Q: What surface does this minibinder cover on its target, a Zn-ribbon domain-containing OB-fold protein?

The target sequence is: MTTQYQKPTPEINDENRAFWEGCRQGELRVQKCSNCGHIRHLSPACPQCLKAEHEWVAASGRGTVYSWIVVHQRYNRAFEEDLPYNVTIVELDEGPRMVTSLVDVENQDIKAGKPVEVVFDRVTEEITLPKFKRIG

The starting binder is: PTLHVDVNDIELIRRILEYGRERGARVVFYARANTRSAYLLINRVLAILLYDEGRGPAIYIEEDDDELRLIVSLGPSNEVIPVYILGDDDDNQ

A: It covers a surface made mostly of beta strands. At the start, binder L46 in helix 2 and I59 in strand 3 rest against target I69, while binder L50, also in helix 2, meets target I89 and V99. All the structures and outcomes here are model predictions, untested by experiment.

Q: Each round alters the running best, initially the starting binder. Would I42R be considered an affinity-maturing swap?

A: No, it is predicted to erode affinity. Binder I42, in helix 2, has no consistent target contact, yet with arginine the binder has no reliable placement. The contacts don't explain why.

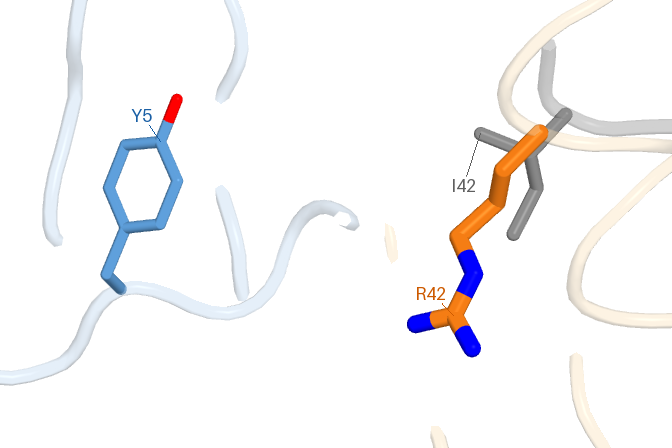
I42R is shown near target Y5, with the old side chain gray, the new one orange and target residues blue. Here and below, any dashes link polar atoms that lie close in one sampled model; the discussion ignores those that don't recur across predictions.

Q: How would you describe the impact of D52E with I61M on binding?

A: Negative, most likely. Binder D52, in helix 2, makes no lasting contact, and I61, in strand 3, only grazes target V71. The variant's binding position is uncertain, and neither swap can be blamed alone.

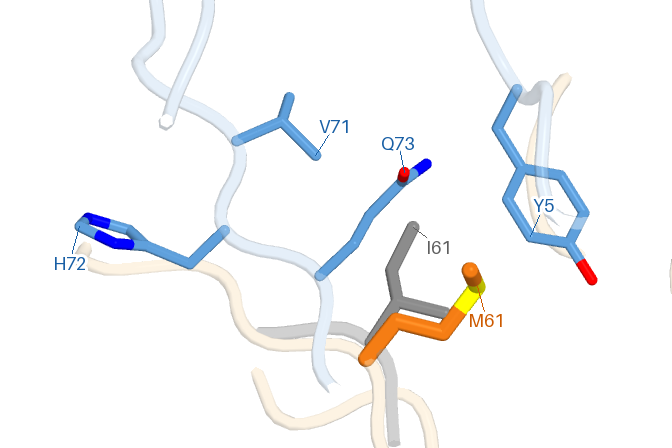
I61M is overlaid on the earlier pose beside target V71, H72 and Q73.

Q: Does the variant with L50K and I61L still hold onto the target as well as before?

A: No, it is predicted to hold on less well, with no clear docking position. Lysine brings a charge where binder L50 met the nonpolar target I89 and V99. That is a plausible cost, though I61L may contribute too.

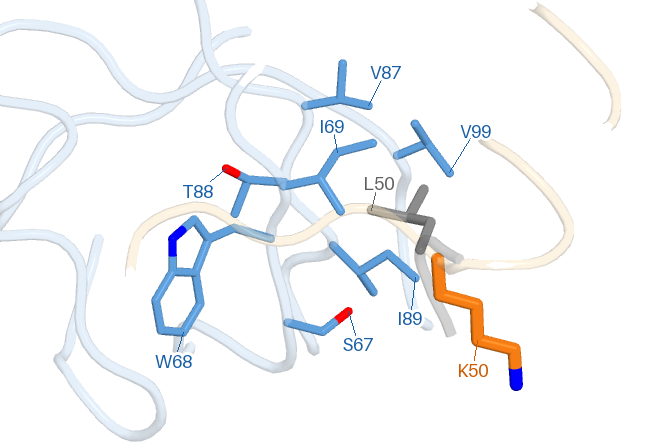
L50K is overlaid on the earlier pose near target I69, V87, I89 and V99.

Q: Would I61G count as affinity-maturing?

A: No, modelled affinity falls. Binder I61 only brushes target V71, but with glycine no convincing complex emerges. Glycine's flexibility may unsettle strand 3.

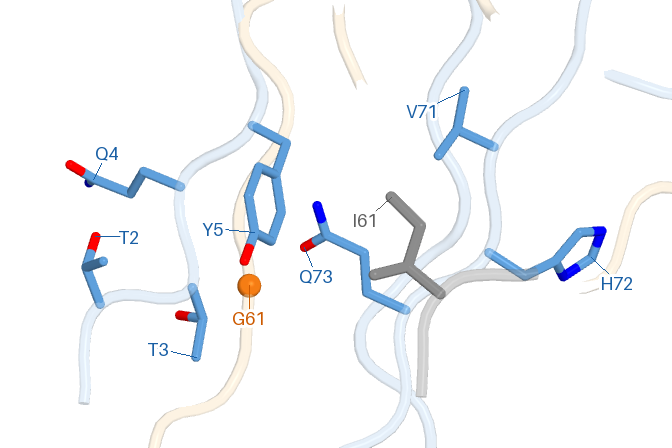
I61G is superimposed on the earlier pose near target Y5, V71 and Q73.

Q: What impact does G54K have on binding?

A: Negative, the predictions suggest. Binder G54 sits in a loop, lightly touching target Y66, and lysine leaves the binder's placement in doubt. The loop may need backbone angles that glycine adopts more easily.

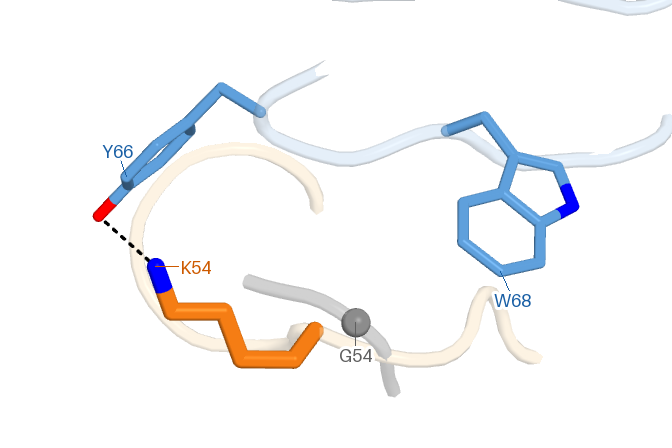
G54K is shown beside target Y66 and W68.

Q: Does the I61F variant hold on as well as before?

A: No, its predicted hold is weaker. The faint contact with target V71 gives way to an uncertain pose. Since both glycine and phenylalanine do worse, isoleucine's particular shape may matter. The starting binder remains the running best.

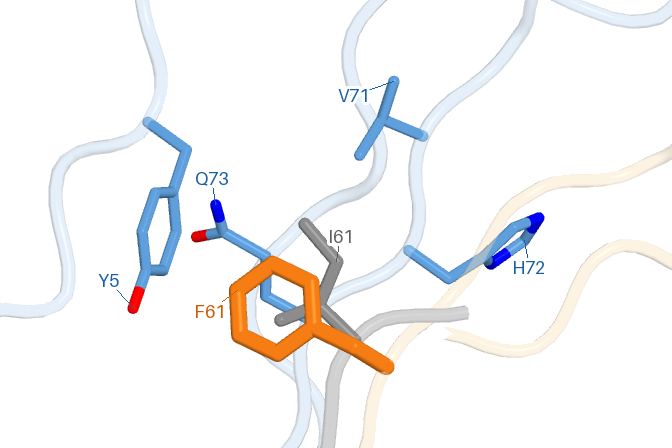
I61F is overlaid on the earlier pose beside target V71, H72 and Q73.

Q: Would R55Q with I59V be considered affinity-maturing?

A: Yes, the pair is predicted to mature affinity, and it becomes the running best. In the binder's loop, R55 had no stable partner, whereas Q55 lies against target W68. Binder I59 leaned on target I69, while V59 forms backbone hydrogen bonds with target V70 and H72, as neighbouring strands do in a sheet.

The pose also shifts. Binder P57 now meets target I69 and bonds to the backbone of target V70, while binder L50 leaves target V99. Strand pairing probably explains the gain, but the credit can't be divided between the swaps.

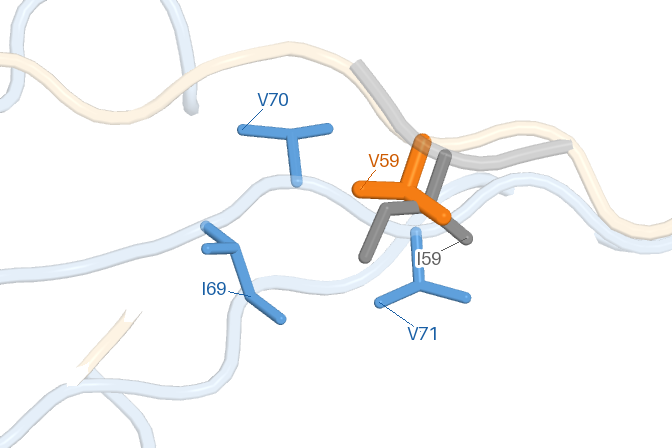
I59V is shown with target I69, V70 and V71.

Q: How would you describe the impact of G54N with E63L?

A: Strongly negative, most likely. Binder G54 skims target S67 and W68, and E63, in strand 3, makes backbone hydrogen bonds with target R74 and N76. The variant cannot be placed reliably, and either swap could be responsible.

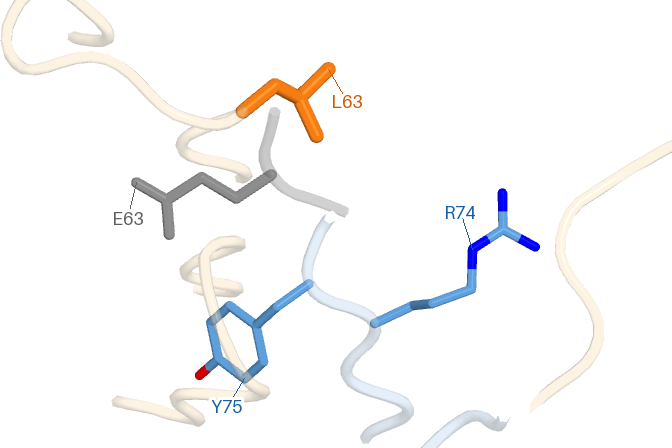
E63L is overlaid on the earlier pose near target R74 and Y75.

Q: Does the Y60I variant hold onto the target as well as the running best?

A: No, it is expected to hold on far less well. Binder Y60, in strand 3, lies against target H72, and isoleucine leaves no dependable pose. A flat aromatic ring may suit the histidine better than a branched aliphatic group.

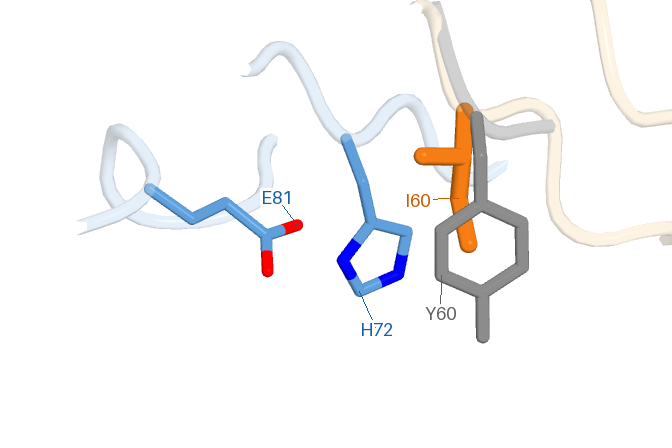
Y60I is superimposed on the earlier pose with target H72 and E81.

Q: Would L46W mature affinity?

A: No, it sharply erodes predicted affinity. Binder L46 nestles against target I69, but the tryptophan variant has no well-defined docking position. Its large ring system probably crowds the space between helix and target.

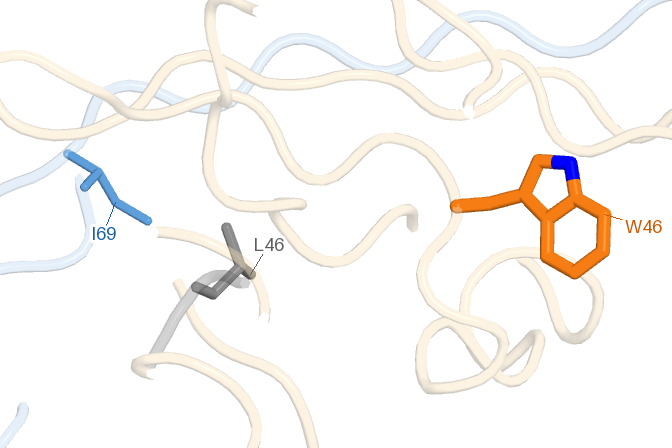
L46W is overlaid on the earlier pose next to target I69.

Q: What is the impact of I61L by itself?

A: Very negative, by prediction. Binder I61 now touches target Q73 and pairs its backbone with target H72 and R74, while with leucine the pose is unresolved. The two side chains are the same size, so isoleucine's branching next to the backbone, which favors strands, may be what counts.

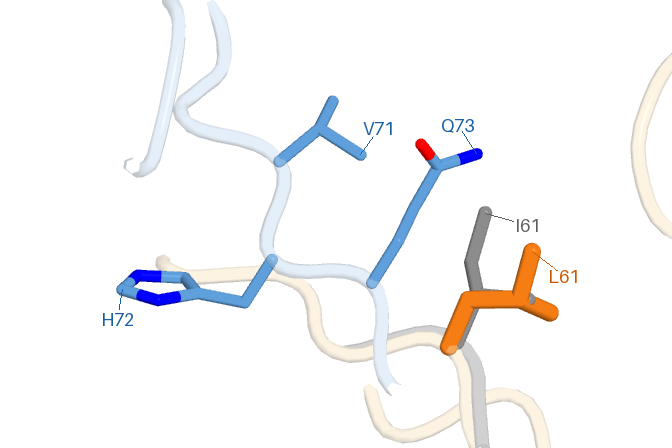
I61L is overlaid on the earlier pose beside target V71, H72 and Q73.

Q: Does the A58E variant hold on as well as before?

A: Yes, and far better in the model, so it becomes the running best. Binder A58, in strand 3, hardly reaches target V70 and H72. Glutamate rests against that valine and hydrogen-bonds to the histidine. Its nonpolar stem and polar tip seem to suit these adjacent partners.

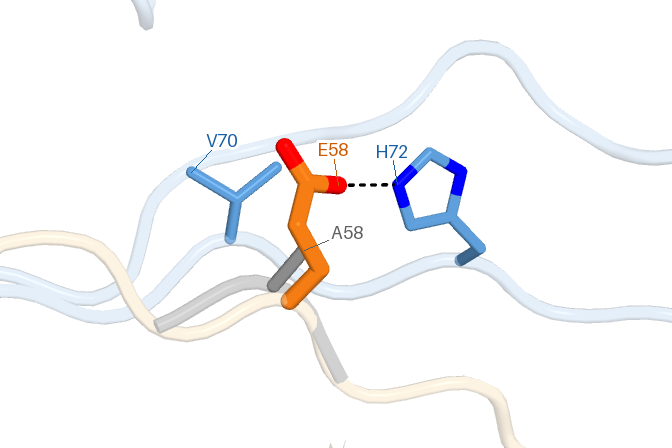
A58E is shown with target V70 and H72.

Q: Would E58F be an affinity-maturing swap?

A: No, computed affinity drops steeply, and the contacts with target V70 and H72 give way to a doubtful pose. Phenylalanine is bulkier and cannot make glutamate's hydrogen bond, which suggests that filling the space is not enough.

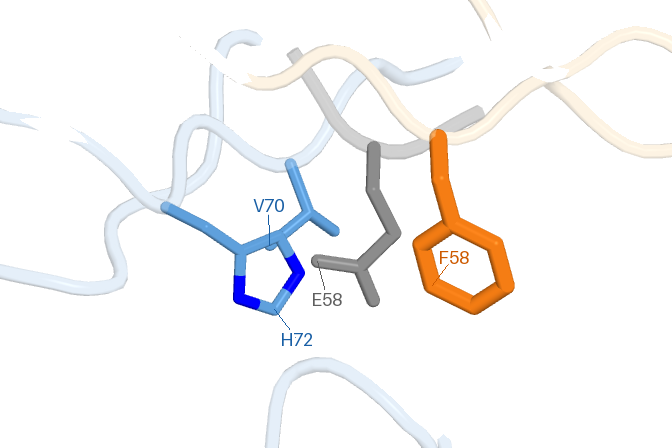
E58F is shown beside target V70 and H72.

Q: How would you describe the impact of E53G?

A: Positive, most likely, and it joins the running best. Binder E53, in the loop, lies against target Y66 and hydrogen-bonds to it, whereas glycine merely grazes target Y66 and S67. Lost contacts don't explain a gain, but a more flexible loop may settle better against the target.

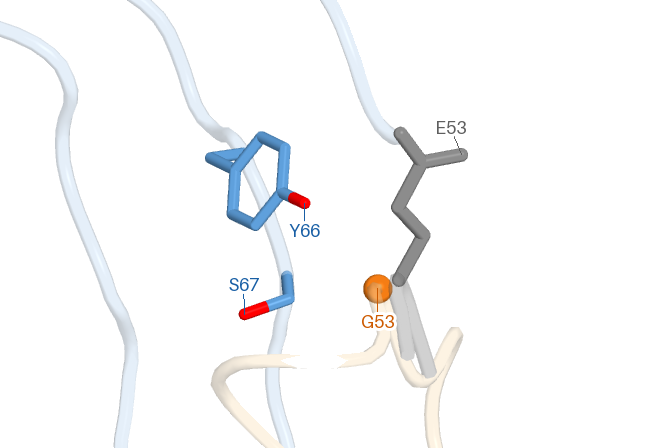
E53G is shown near target Y66 and S67.

Q: Does the E63P variant still hold on as well?

A: Yes, about as well, by prediction. Binder E63 now only skims target R74, Y75 and N76, and proline sits more closely against the first two. That brings no clear advantage, so the running best keeps E63.

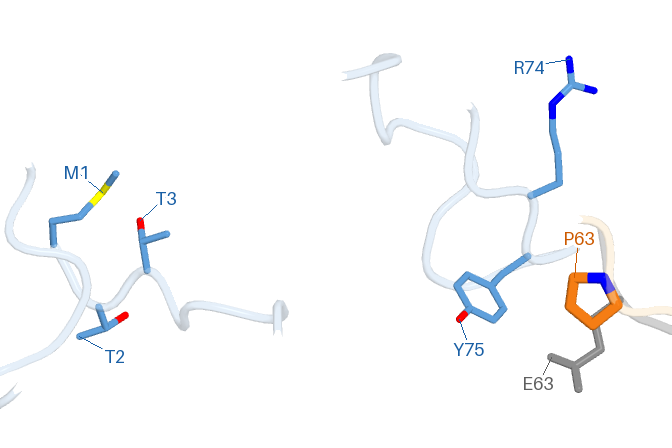
E63P is shown with nearby target residues, including R74 and Y75.

Q: Would G56L be considered affinity-maturing?

A: No, it greatly erodes modelled affinity. Binder G56, in the loop, makes a backbone hydrogen bond with target W68. Leucine presses against that residue instead, and the pose moves. Binder G54 and P57 lose their backbone bonds to target W68 and V70, respectively, and binder Q55 leaves the tryptophan.

Binder Y39, L50 and V59 gain contacts with target K7, S67 and I69, in that order, but these apparently cannot replace the loop's backbone pairing.

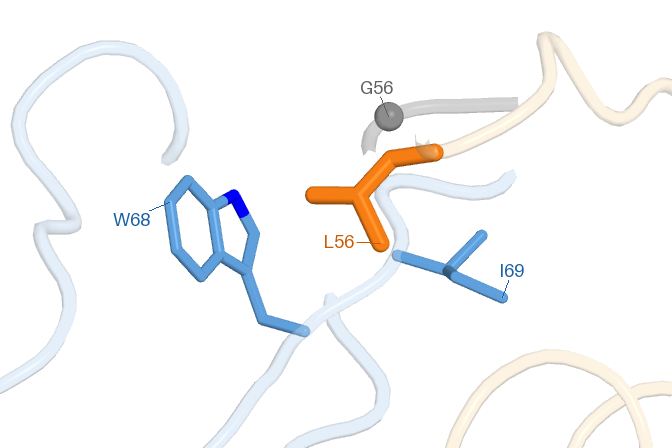
G56L is shown near target W68 and I69, with the old binder laid onto the new pose.

Q: What impact does I10V have on binding?

A: Negligible, most likely. At this position in binder helix 1, neither residue keeps contact with the target. Binder Y60 picks up a contact with target R74, but the swap is not carried forward.

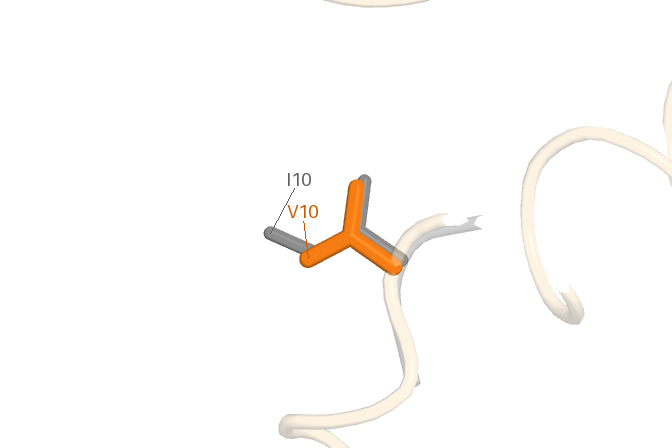
I10V is shown with no target residue close enough to draw.

Q: Does the variant with I61N and D65V hold on as well as the running best?

A: No, its predicted hold is much weaker. Binder N61 keeps the backbone bonds to target H72 and R74 but loses isoleucine's packing against target V71 and Q73. Binder E58 also slips off target V70, while binder Y60 gains target R74. Binder loop position 65 has no stable contact either way. I61N is the likelier cause, though this round doesn't isolate it.

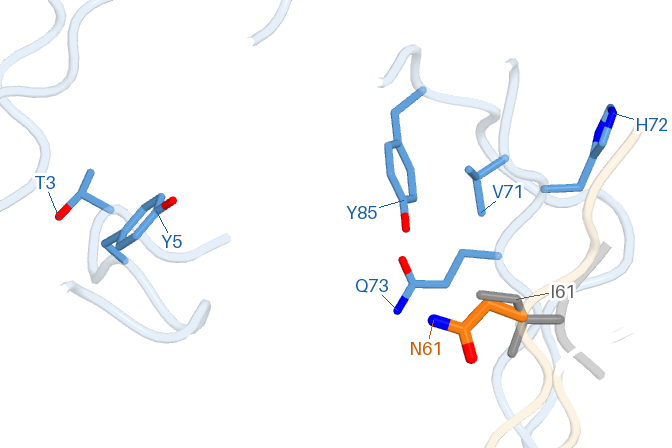
I61N is shown among target residues including V71, H72 and Q73.

Q: Which design comes out best overall?

A: The one carrying E53G, R55Q, A58E and I59V. It is predicted to bind far better than the start, with a confidently modelled interface.

Its sequence is: PTLHVDVNDIELIRRILEYGRERGARVVFYARANTRSAYLLINRVLAILLYDGGQGPEVYIEEDDDELRLIVSLGPSNEVIPVYILGDDDDNQ

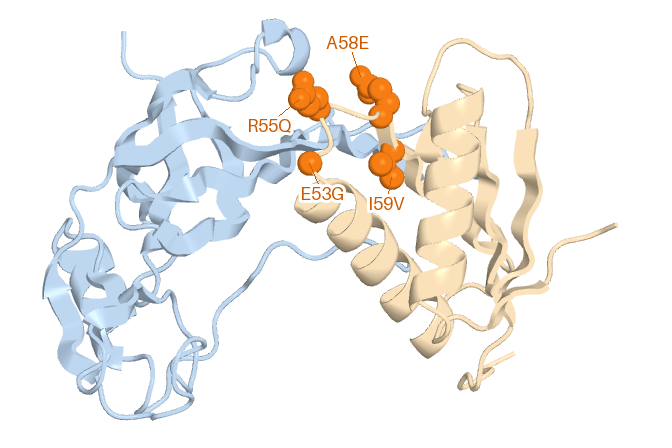
The final complex shows the target in pale blue, the binder in pale orange and side chains that differ from the start as orange spheres.

Q: What does this target want from a binder?

A: The predictions favor backbone pairing along the target strand from W68 to R74. Binder G54 and G56 bond to target W68, P57 to target V70, V59 to target V70 and H72, and I61 to target H72 and R74.

In the binder's loop, they favor glycine at 53, 54 and 56, with Q55 against target W68, although Q55 and V59 are only assessed together. Strand 3 does best with glutamate at 58 and tyrosine at 60 for target H72, and isoleucine at 61 for target V71 and Q73. Binder E62 adds a salt bridge to target R74.

Helix 2 supplies the hydrophobic contact. Binder L46 and L49 cover target I69, L50 reaches target W68, I69, V87 and I89, and Y51 also meets target I89.

The predictions argue against bulky aromatics at binder positions 46 and 58, larger residues at 54 and 56, losing the ring at 60 and, less certainly, a charge at 50. At 61, even leucine is a poor substitute for isoleucine.